A leucine on a loop of the putative pre-16S rRNA nuclease from Edwardsiella ictaluri offered a nonpolar knob for a binder to close around, in a site that also held aromatic rings and several glutamates. The design set against it was a 67-residue minibinder. All structures and binding effects described here were predicted by computation, and none was measured in a laboratory.

Target sequence: MNPRTILAFDFGTRSIGCAIGQELTGSARPLQSFKANDGVPDWQQIEKVLREWQPDLVVVGLPLNMDGSEQPLTQQARKFANRLHGRFGVQIALQDERLSTVEARAHLFAGGGYRALEKGRVDAASAALILESWFENQYR

Starting binder: RRRARSPSGGKAFLSDEEQARLIRAAEEEGIDTSSRSRAMRRQILRVARRLFPDNEAVREIYDRAMR

Backbone model:
């Protein structure tokens, strides 16, 4: 078996959270966030993280409306994912975010309480939740 | 291009060497490390707990998975 190292992004128009995970254990941890201007980050900072971690797959959260329909933010997240692929050649997977926040927050609070989500790392922690949700979906 | 990934100071992260040890040990116990099932993940985490008994992050992941 060839377990993968996987990077995940929580896309936002003002900030993009980032996390890293290991497929073998199904675990993820927050890394950092990137400032964004109308959904556009400093691509050199993104490249630095990709060079450091050399992920085998990049997961991008897909922010759907609760009824499953797309919204403008959904299309911006898809555009961000496409740009990651086009600029850096990384393989992309999309992760539906609709239920992950409630379930993943319960998981985090059960494991260590509120202090694990430091204010300066909220976006990165959200990316870690996205990645853990993606792992849980793979177990089916 | 394929260089060894930097080990991070992150709690949940095993180095490449630790991952290789875990894979070898799991396979010696007959665990199918190529499976992506929930049962396989639990078995791998049991082995990880034995190999890395002082690793707090492994303990935390194990506890969550075994609830």
């Amino acid at each position: 078996m060839n377990p993968r190292t996987i990077l995940a992004f929580d896309f936002g128009t003002r900030s993009i959270g980032c996390a890293i995970g290991q497929e073998l254990t199904g675990s993820a941890r927050p890394l950092q966030s990137f400032k964004a201007n109308d959904g556009v980050p400093d691509w050199q900072q993104i490249e630095k993280v990709l060079r450091e971690w050399q992920p085998d797959l990049v997961v991008v959260g897909l922010p759907l409306n609760m009824d499953g329909s797309e919204q403008p933010l959904t299309q911006q997240a898809r555009k961000f994912a496409n740009r990651l692929h086009g600029r850096f050649g990384v393989q992309i997977a999309l992760q539906d975010e609709r239920l992950s926040t409630v379930e993943a927050r319960a998981h985090l609070f059960a494991g260590g309480g509120y202090r694990a989500l430091e204010k300066g790392r909220v976006d990165a922690a959200s990316a870690a939740l996205i990645l853990e949700s993606w792992f849980e979906n793979q177990y089916r | 291009r394929r260089r060894a990934r930097s080990p991070s100071g992150g709690k949940a992260f095993l180095s490449d060497e630790e991952q290789a040890r875990l894979i070898r040990a799991a396979e010696e116990e007959g665990i199918d490390t190529s499976s992506r099932s929930r049962a396989m993940r639990r078995q791998i985490l049991r082995v990880a707990r034995r190999l890395f008994p002082d690793n707090e992050a492994v303990r935390e992941i194990y506890d969550r998975a075994m609830r």

In the starting model, the binder's Gln19, Leu22, Ile23 and Ile44 surrounded that leucine, the target's Leu24. Binder Phe13 lay across target Ile20, Gly21, Gln22 and Trp53, while binder arginines paired with target Glu23, Asp56, Glu132 and Glu136.

The first trial combined R42E and R64H. Binder Arg42, in the second helix, had no lasting contact with the target, whereas Arg64, in the third, made a hydrogen bond to target His107 and a salt bridge to Glu132. For predicted binding, the pair was beneficial, and it became the best design so far. The new His64 hydrogen-bonded to target Glu132, binder Glu42 found no partner, and binder Arg41 gained contact with target Gly26. A compact polar group may have suited position 64, but this trial could not apportion the credit.

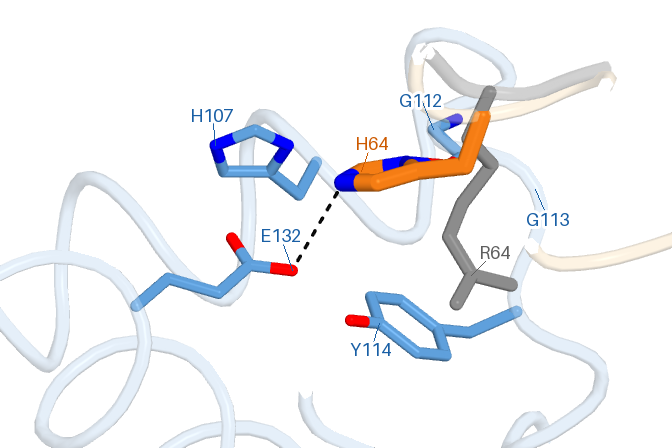
R64H is shown with the old binder laid onto the new pose, the old side chain gray, the new one orange, and target residues including His107 and Glu132 blue. Throughout, dashed lines are the polar contacts of just the one model drawn; the text counts only contacts that most of the models share.

The second trial made R5L in the binder's opening loop, where Arg5 only grazed target Glu52 and Trp53. Once the mutation was made, the modelled interaction remained about as strong as in the best design so far, and the change was not kept. Leucine brushed the same residues, and binder Arg2 engaged target Thr5 and Asp56. So marginal a contact apparently depended little on charge.

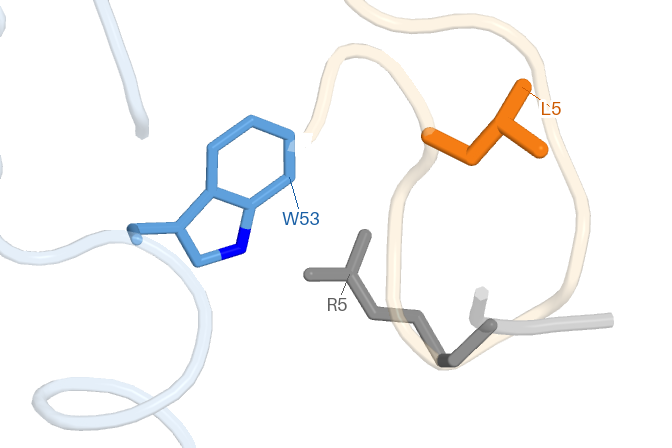
R5L is shown beside target Trp53, with the old binder laid onto the new pose.

The third trial joined Q19E to M66F. Binder Gln19, in the first helix, rested against target Leu24, while binder Met66, in the third, had no regular partner. In simulations of the complex, this variant was predicted to bind less favorably than the best design so far. Glu19 still met the target's leucine, but the binder shifted, its Arg2 reaching target Asp56 and its Arg3 the target backbone at Gln54 and Pro55. Either mutation could have been responsible.

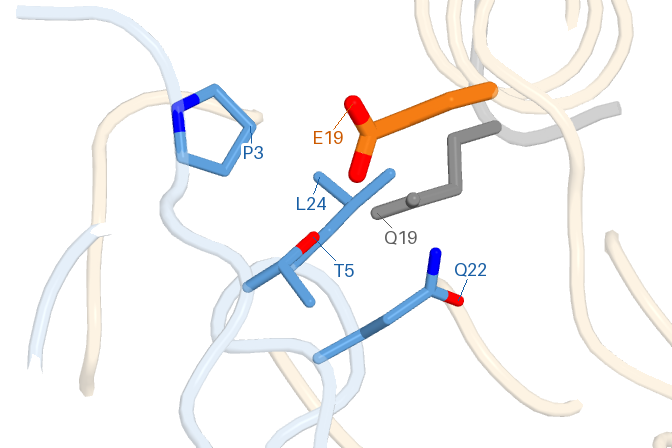
Q19E is shown with target Pro3, Thr5, Gln22 and Leu24.

The fourth trial made Q19E alone, replacing the neutral amide beside target Leu24 with a carboxylate. Predicted affinity fell steeply relative to the best design so far, and the binder could not be placed reliably. Because the two side chains are nearly alike in shape, charge was the likely cause: a carboxylate is costly to withdraw from water against a hydrocarbon surface.

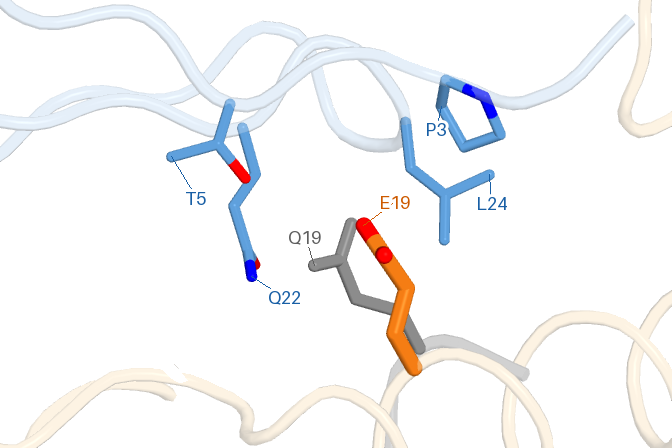
Target Pro3, Thr5, Gln22 and Leu24 are drawn around Q19E.

The fifth trial paired R36V with A57I. In the best design so far, the binder's loop residue Arg36 lay against target Gln138 and Tyr139, and its Ala57, in the third helix, just reached target Arg29. As far as computed binding went, the pair was severely detrimental. No dependable arrangement of the complex emerged. Valine may have lacked the arginine's reach, or isoleucine may have crowded its surroundings, but there were no contacts by which to judge.

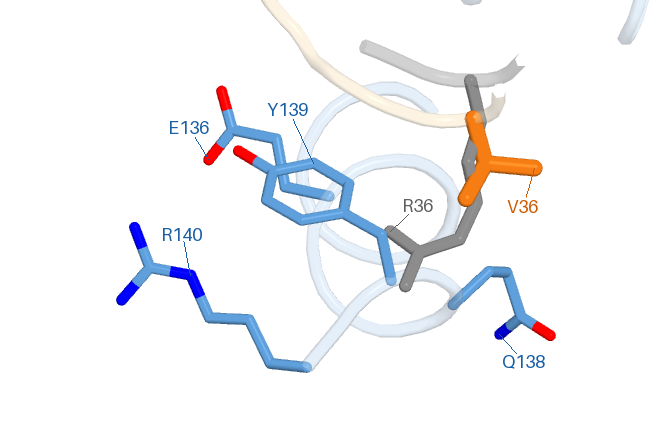
R36V is shown with target Glu136, Gln138, Tyr139 and Arg140.

The sixth trial, H64L, replaced the binder histidine that hydrogen-bonded to target Glu132. With this mutation, the predicted interaction was undermined. The leucine settled against target Gly111 and Gly113 in a shifted pose, the binder's opening loop found new contacts, and its Phe13 left target Arg29. Leucine's side chain cannot donate a hydrogen bond, which suggested that the polar link had helped to position the third helix.

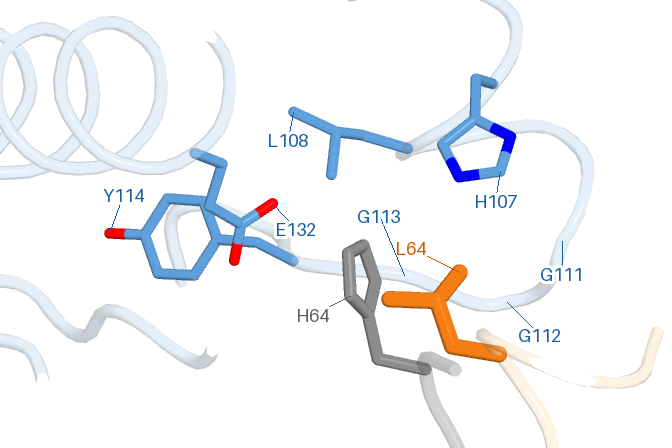
H64L is shown among target residues including His107, Gly111, Gly113 and Glu132.

The seventh trial, H64K, exchanged the same partner of target Glu132 for lysine. In simulations, the variant's predicted binding was probably less favorable than that of the best design so far, and histidine was retained. Lysine formed salt bridges with target Glu132 and Glu136, but the binder moved: its Arg38 lost target Glu136, its Arg41 left target Thr25, and its Ile23 left target Pro3. The long cation may have competed for a glutamate that was already paired, so that its new bridges came at the expense of existing contacts.

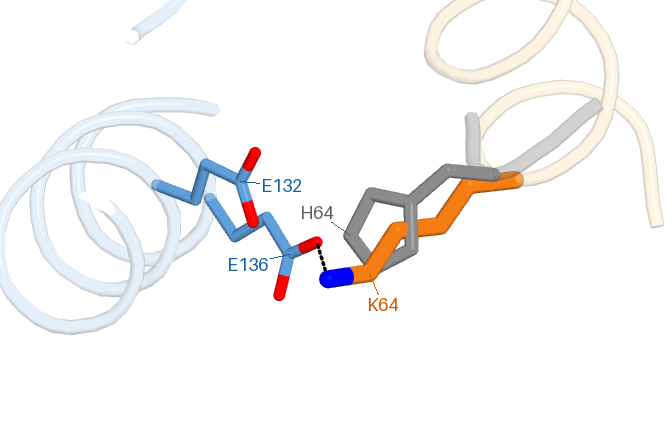
H64K is shown with target Glu132 and Glu136, the old binder laid onto the new pose.

The eighth trial combined T33V and E42R. Thr33, in the loop between the binder's first two helices, lightly touched target Leu24, and binder Glu42 had no persistent contact. Computed affinity rose slightly, and the variant became the best design so far. Val33 now packed against the target's leucine, while the restored Arg42 remained unengaged. Valine has a methyl where threonine has a hydroxyl, and it plausibly extended the nonpolar enclosure without adding much bulk, although this trial alone did not separate the mutations.

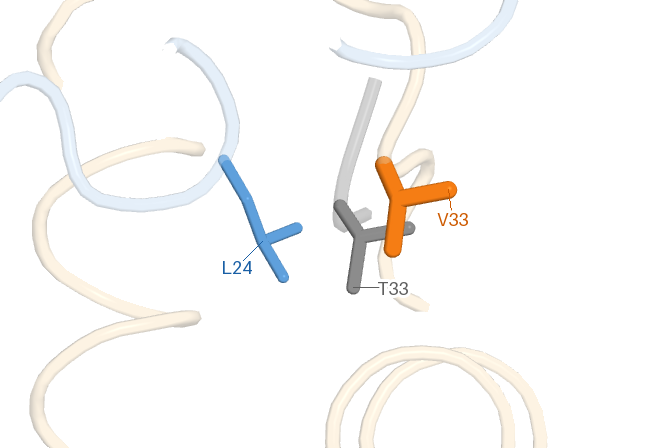
T33V is shown beside target Leu24.

The ninth trial brought Q19E together with S35R. Binder Gln19 leaned on target Leu24, and the binder's loop residue Ser35 held no steady contact. For modelled binding, the combination was detrimental. Glu19 stayed on the leucine and Arg35 found no partner, but the pose changed, bringing the binder's opening loop against the start of the target chain and taking binder Phe13 off target Ile20 and Trp53. The result was consistent with a penalty for charge at position 19, though a contribution from S35R could not be excluded.

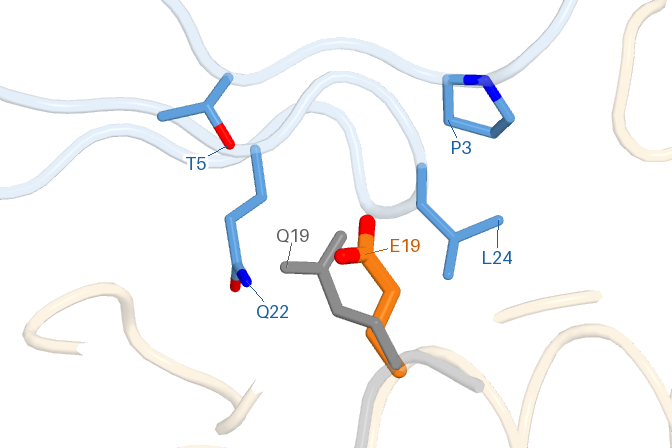
Q19E appears alongside target Pro3, Thr5, Gln22 and Leu24.

The tenth trial applied Q19E and M66F to the binder that now carried Val33, again altering a neighbor of target Leu24 and a methionine without a regular partner. Once both were made, the predicted interaction was greatly weakened, and no trustworthy pose was found. The added valine evidently did not make this pair tolerable.

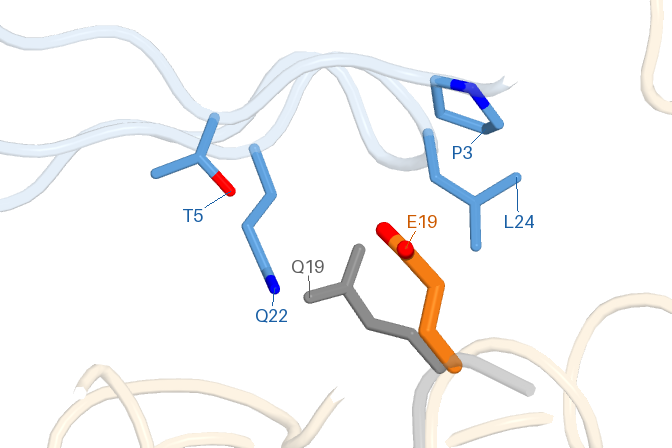
The Q19E site is drawn with target Pro3, Thr5, Gln22 and Leu24.

The eleventh trial made R42E alone, at the second-helix position where arginine had no lasting target contact. In simulations, this variant was predicted to bind slightly more favorably, and it became the best design so far, carrying Val33, Glu42 and His64. The glutamate had no lasting contact either, so the interface did not explain the gain; it may have eased repulsion within an arginine-rich helix. The design now differed from that of the first trial only by T33V, which supported a modest benefit from the valine itself.

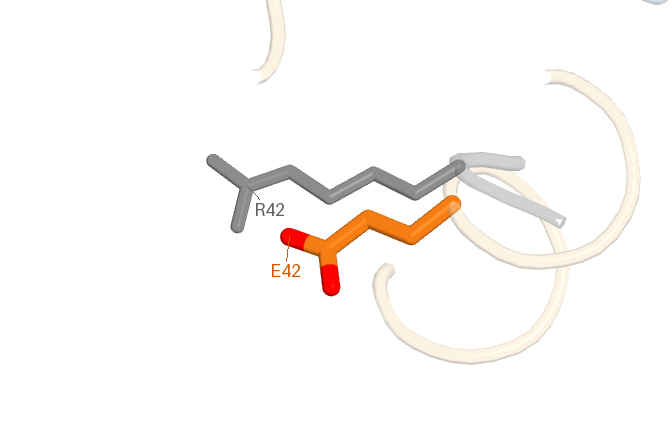
R42E is shown with no target residue close enough to be drawn.

The twelfth trial coupled V33T with M66F. Binder Val33 sat against target Leu24, while binder Met66 made no sustained contact. Predicted affinity fell relative to the best design so far. Threonine did not hold the leucine, phenylalanine found no partner, and the binder shifted, its Arg41 leaving target Thr25 and its Arg1 meeting target Arg51 and Glu52. The loss agreed with a nonpolar preference at position 33, but M66F may have shared the blame.

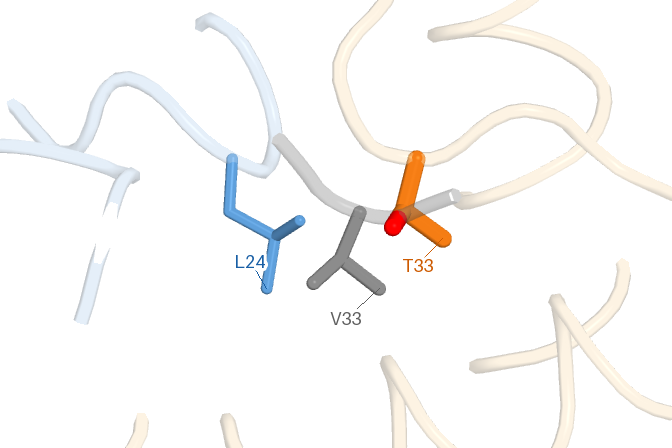
V33T is shown next to target Leu24.

The thirteenth trial changed two binder loop residues through F13E and S37M. Phe13 covered target Ile20, Gly21, Gln22 and Arg29, whereas binder Ser37 merely skimmed target Tyr139. As far as predicted binding went, the pair was strongly detrimental, leaving no credible placement for the binder. A glycine in a strand leaves room for a flat ring to lie close to the backbone, and a carboxylate would presumably fill that space poorly. The methionine's part remained unknown.

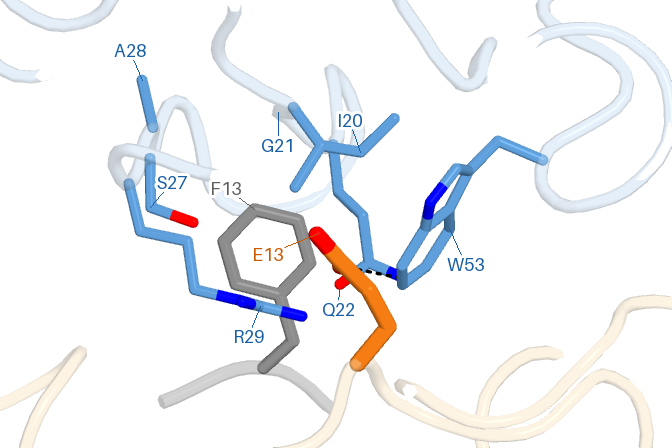
F13E is shown with target residues including Ile20, Gly21, Gln22, Arg29 and Trp53.

The fourteenth trial introduced P7W and F13T into the binder's opening loop, where Pro7 rested on target Trp53 and binder Phe13 covered the same strand surface as before. With both in place, the modelled interaction was weakened. Threonine touched target Gln22 and hydrogen-bonded to Arg29 but left Ile20 and Gly21, and the tryptophan lay against target Pro30, His107, Ala125 and Ala128. In this altered pose, binder His64 lost its bond to target Glu132. Removing one ring and adding another elsewhere may together have drawn the loop from its seat.

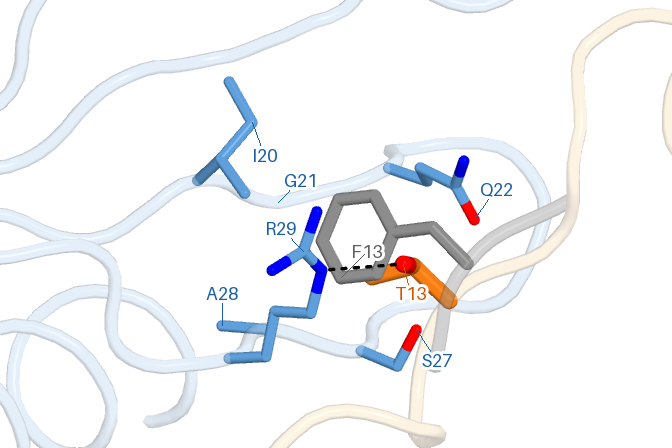
F13T is shown with target residues including Ile20, Gly21, Gln22 and Arg29.

The fifteenth trial made Q19E alone in the best design so far, where the glutamine still lay against target Leu24. In simulations, the variant was predicted to bind less favorably. Glutamate kept that contact, and the binder's opening arginines gained links to target Gln54 and Asp56, but binder Phe13 lost target Arg29 and binder His64 lost its hydrogen bond to target Glu132. Again, a negative charge seemed unwelcome beside the leucine even when the side chain fitted.

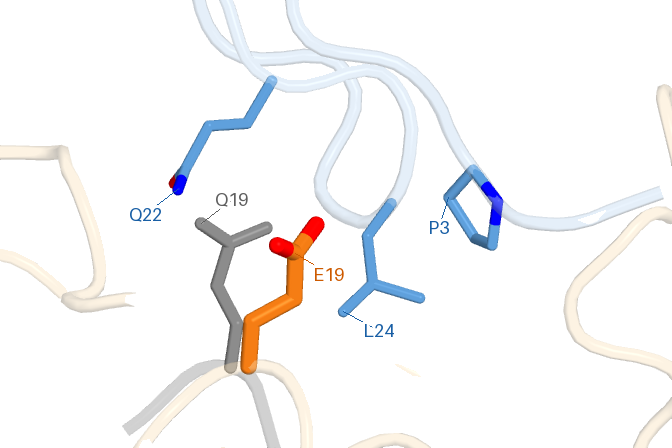
Q19E is shown with target Pro3, Gln22 and Leu24.

The sixteenth trial combined R5L and I44W. Binder Arg5 by then formed a salt bridge with target Glu52, and binder Ile44, in the second helix, pressed on target Leu24. Computed affinity fell far below that of the best design so far. The new leucine met target Ile20, Gln22 and Trp53, and the tryptophan spanned target Leu24 and Thr25. The pose shifted, separating binder Arg41 and Leu45 from target Thr25 and breaking the bond between binder His64 and target Glu132. Since R5L had been neutral earlier, crowding by the indole was the likelier cause, although the leucine now also removed a salt bridge.

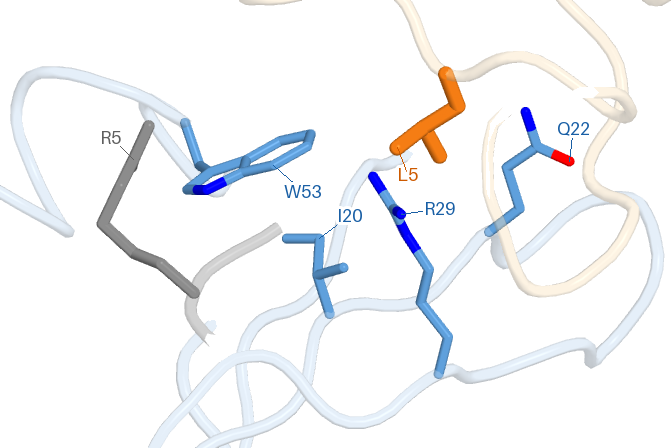
R5L is shown with target Ile20, Gln22, Arg29 and Trp53, the old binder laid onto the new pose.

The best design overall was that of the eleventh trial, carrying T33V, R42E and R64H. It was predicted to bind far better than the starting design, with moderate confidence in the modelled interface.

Final binder: RRRARSPSGGKAFLSDEEQARLIRAAEEEGIDVSSRSRAMREQILRVARRLFPDNEAVREIYDHAMR

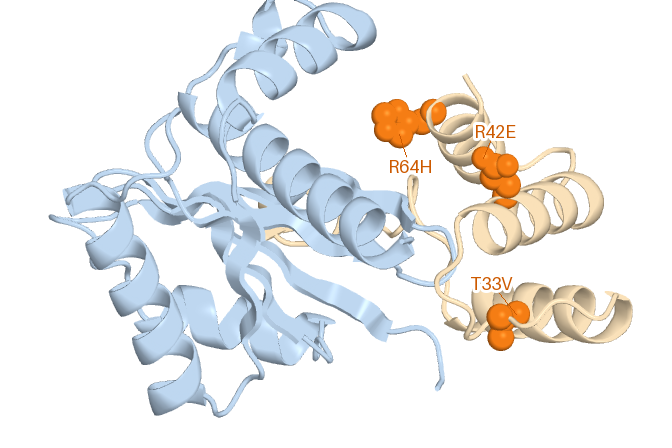
The whole final complex is shown with the target pale blue, the binder pale orange, and the side chains changed by T33V, R42E and R64H as orange spheres.

The predictions favored a binder that enclosed target Leu24 in uncharged side chains of moderate size, supplied by its Gln19, Leu22, Ile23, Val33 and Ile44. They also favored keeping the binder's aromatic Phe13 over the target strand from Ile20 to Gln22, and a compact hydrogen-bonding histidine at position 64 facing target Glu132. Binder Arg36 and Arg38 complemented target Glu23 and Glu136, binder Arg41 and Leu45 covered target Thr25, and glutamate was slightly preferred to arginine at binder position 42, outside the contacts. The clearest thing to avoid was glutamate at position 19, followed by leucine and probably lysine at position 64. On the weaker evidence of paired mutations, the predictions also disfavored losing the ring at 13, shortening the arginine at 36, and placing tryptophan at 44.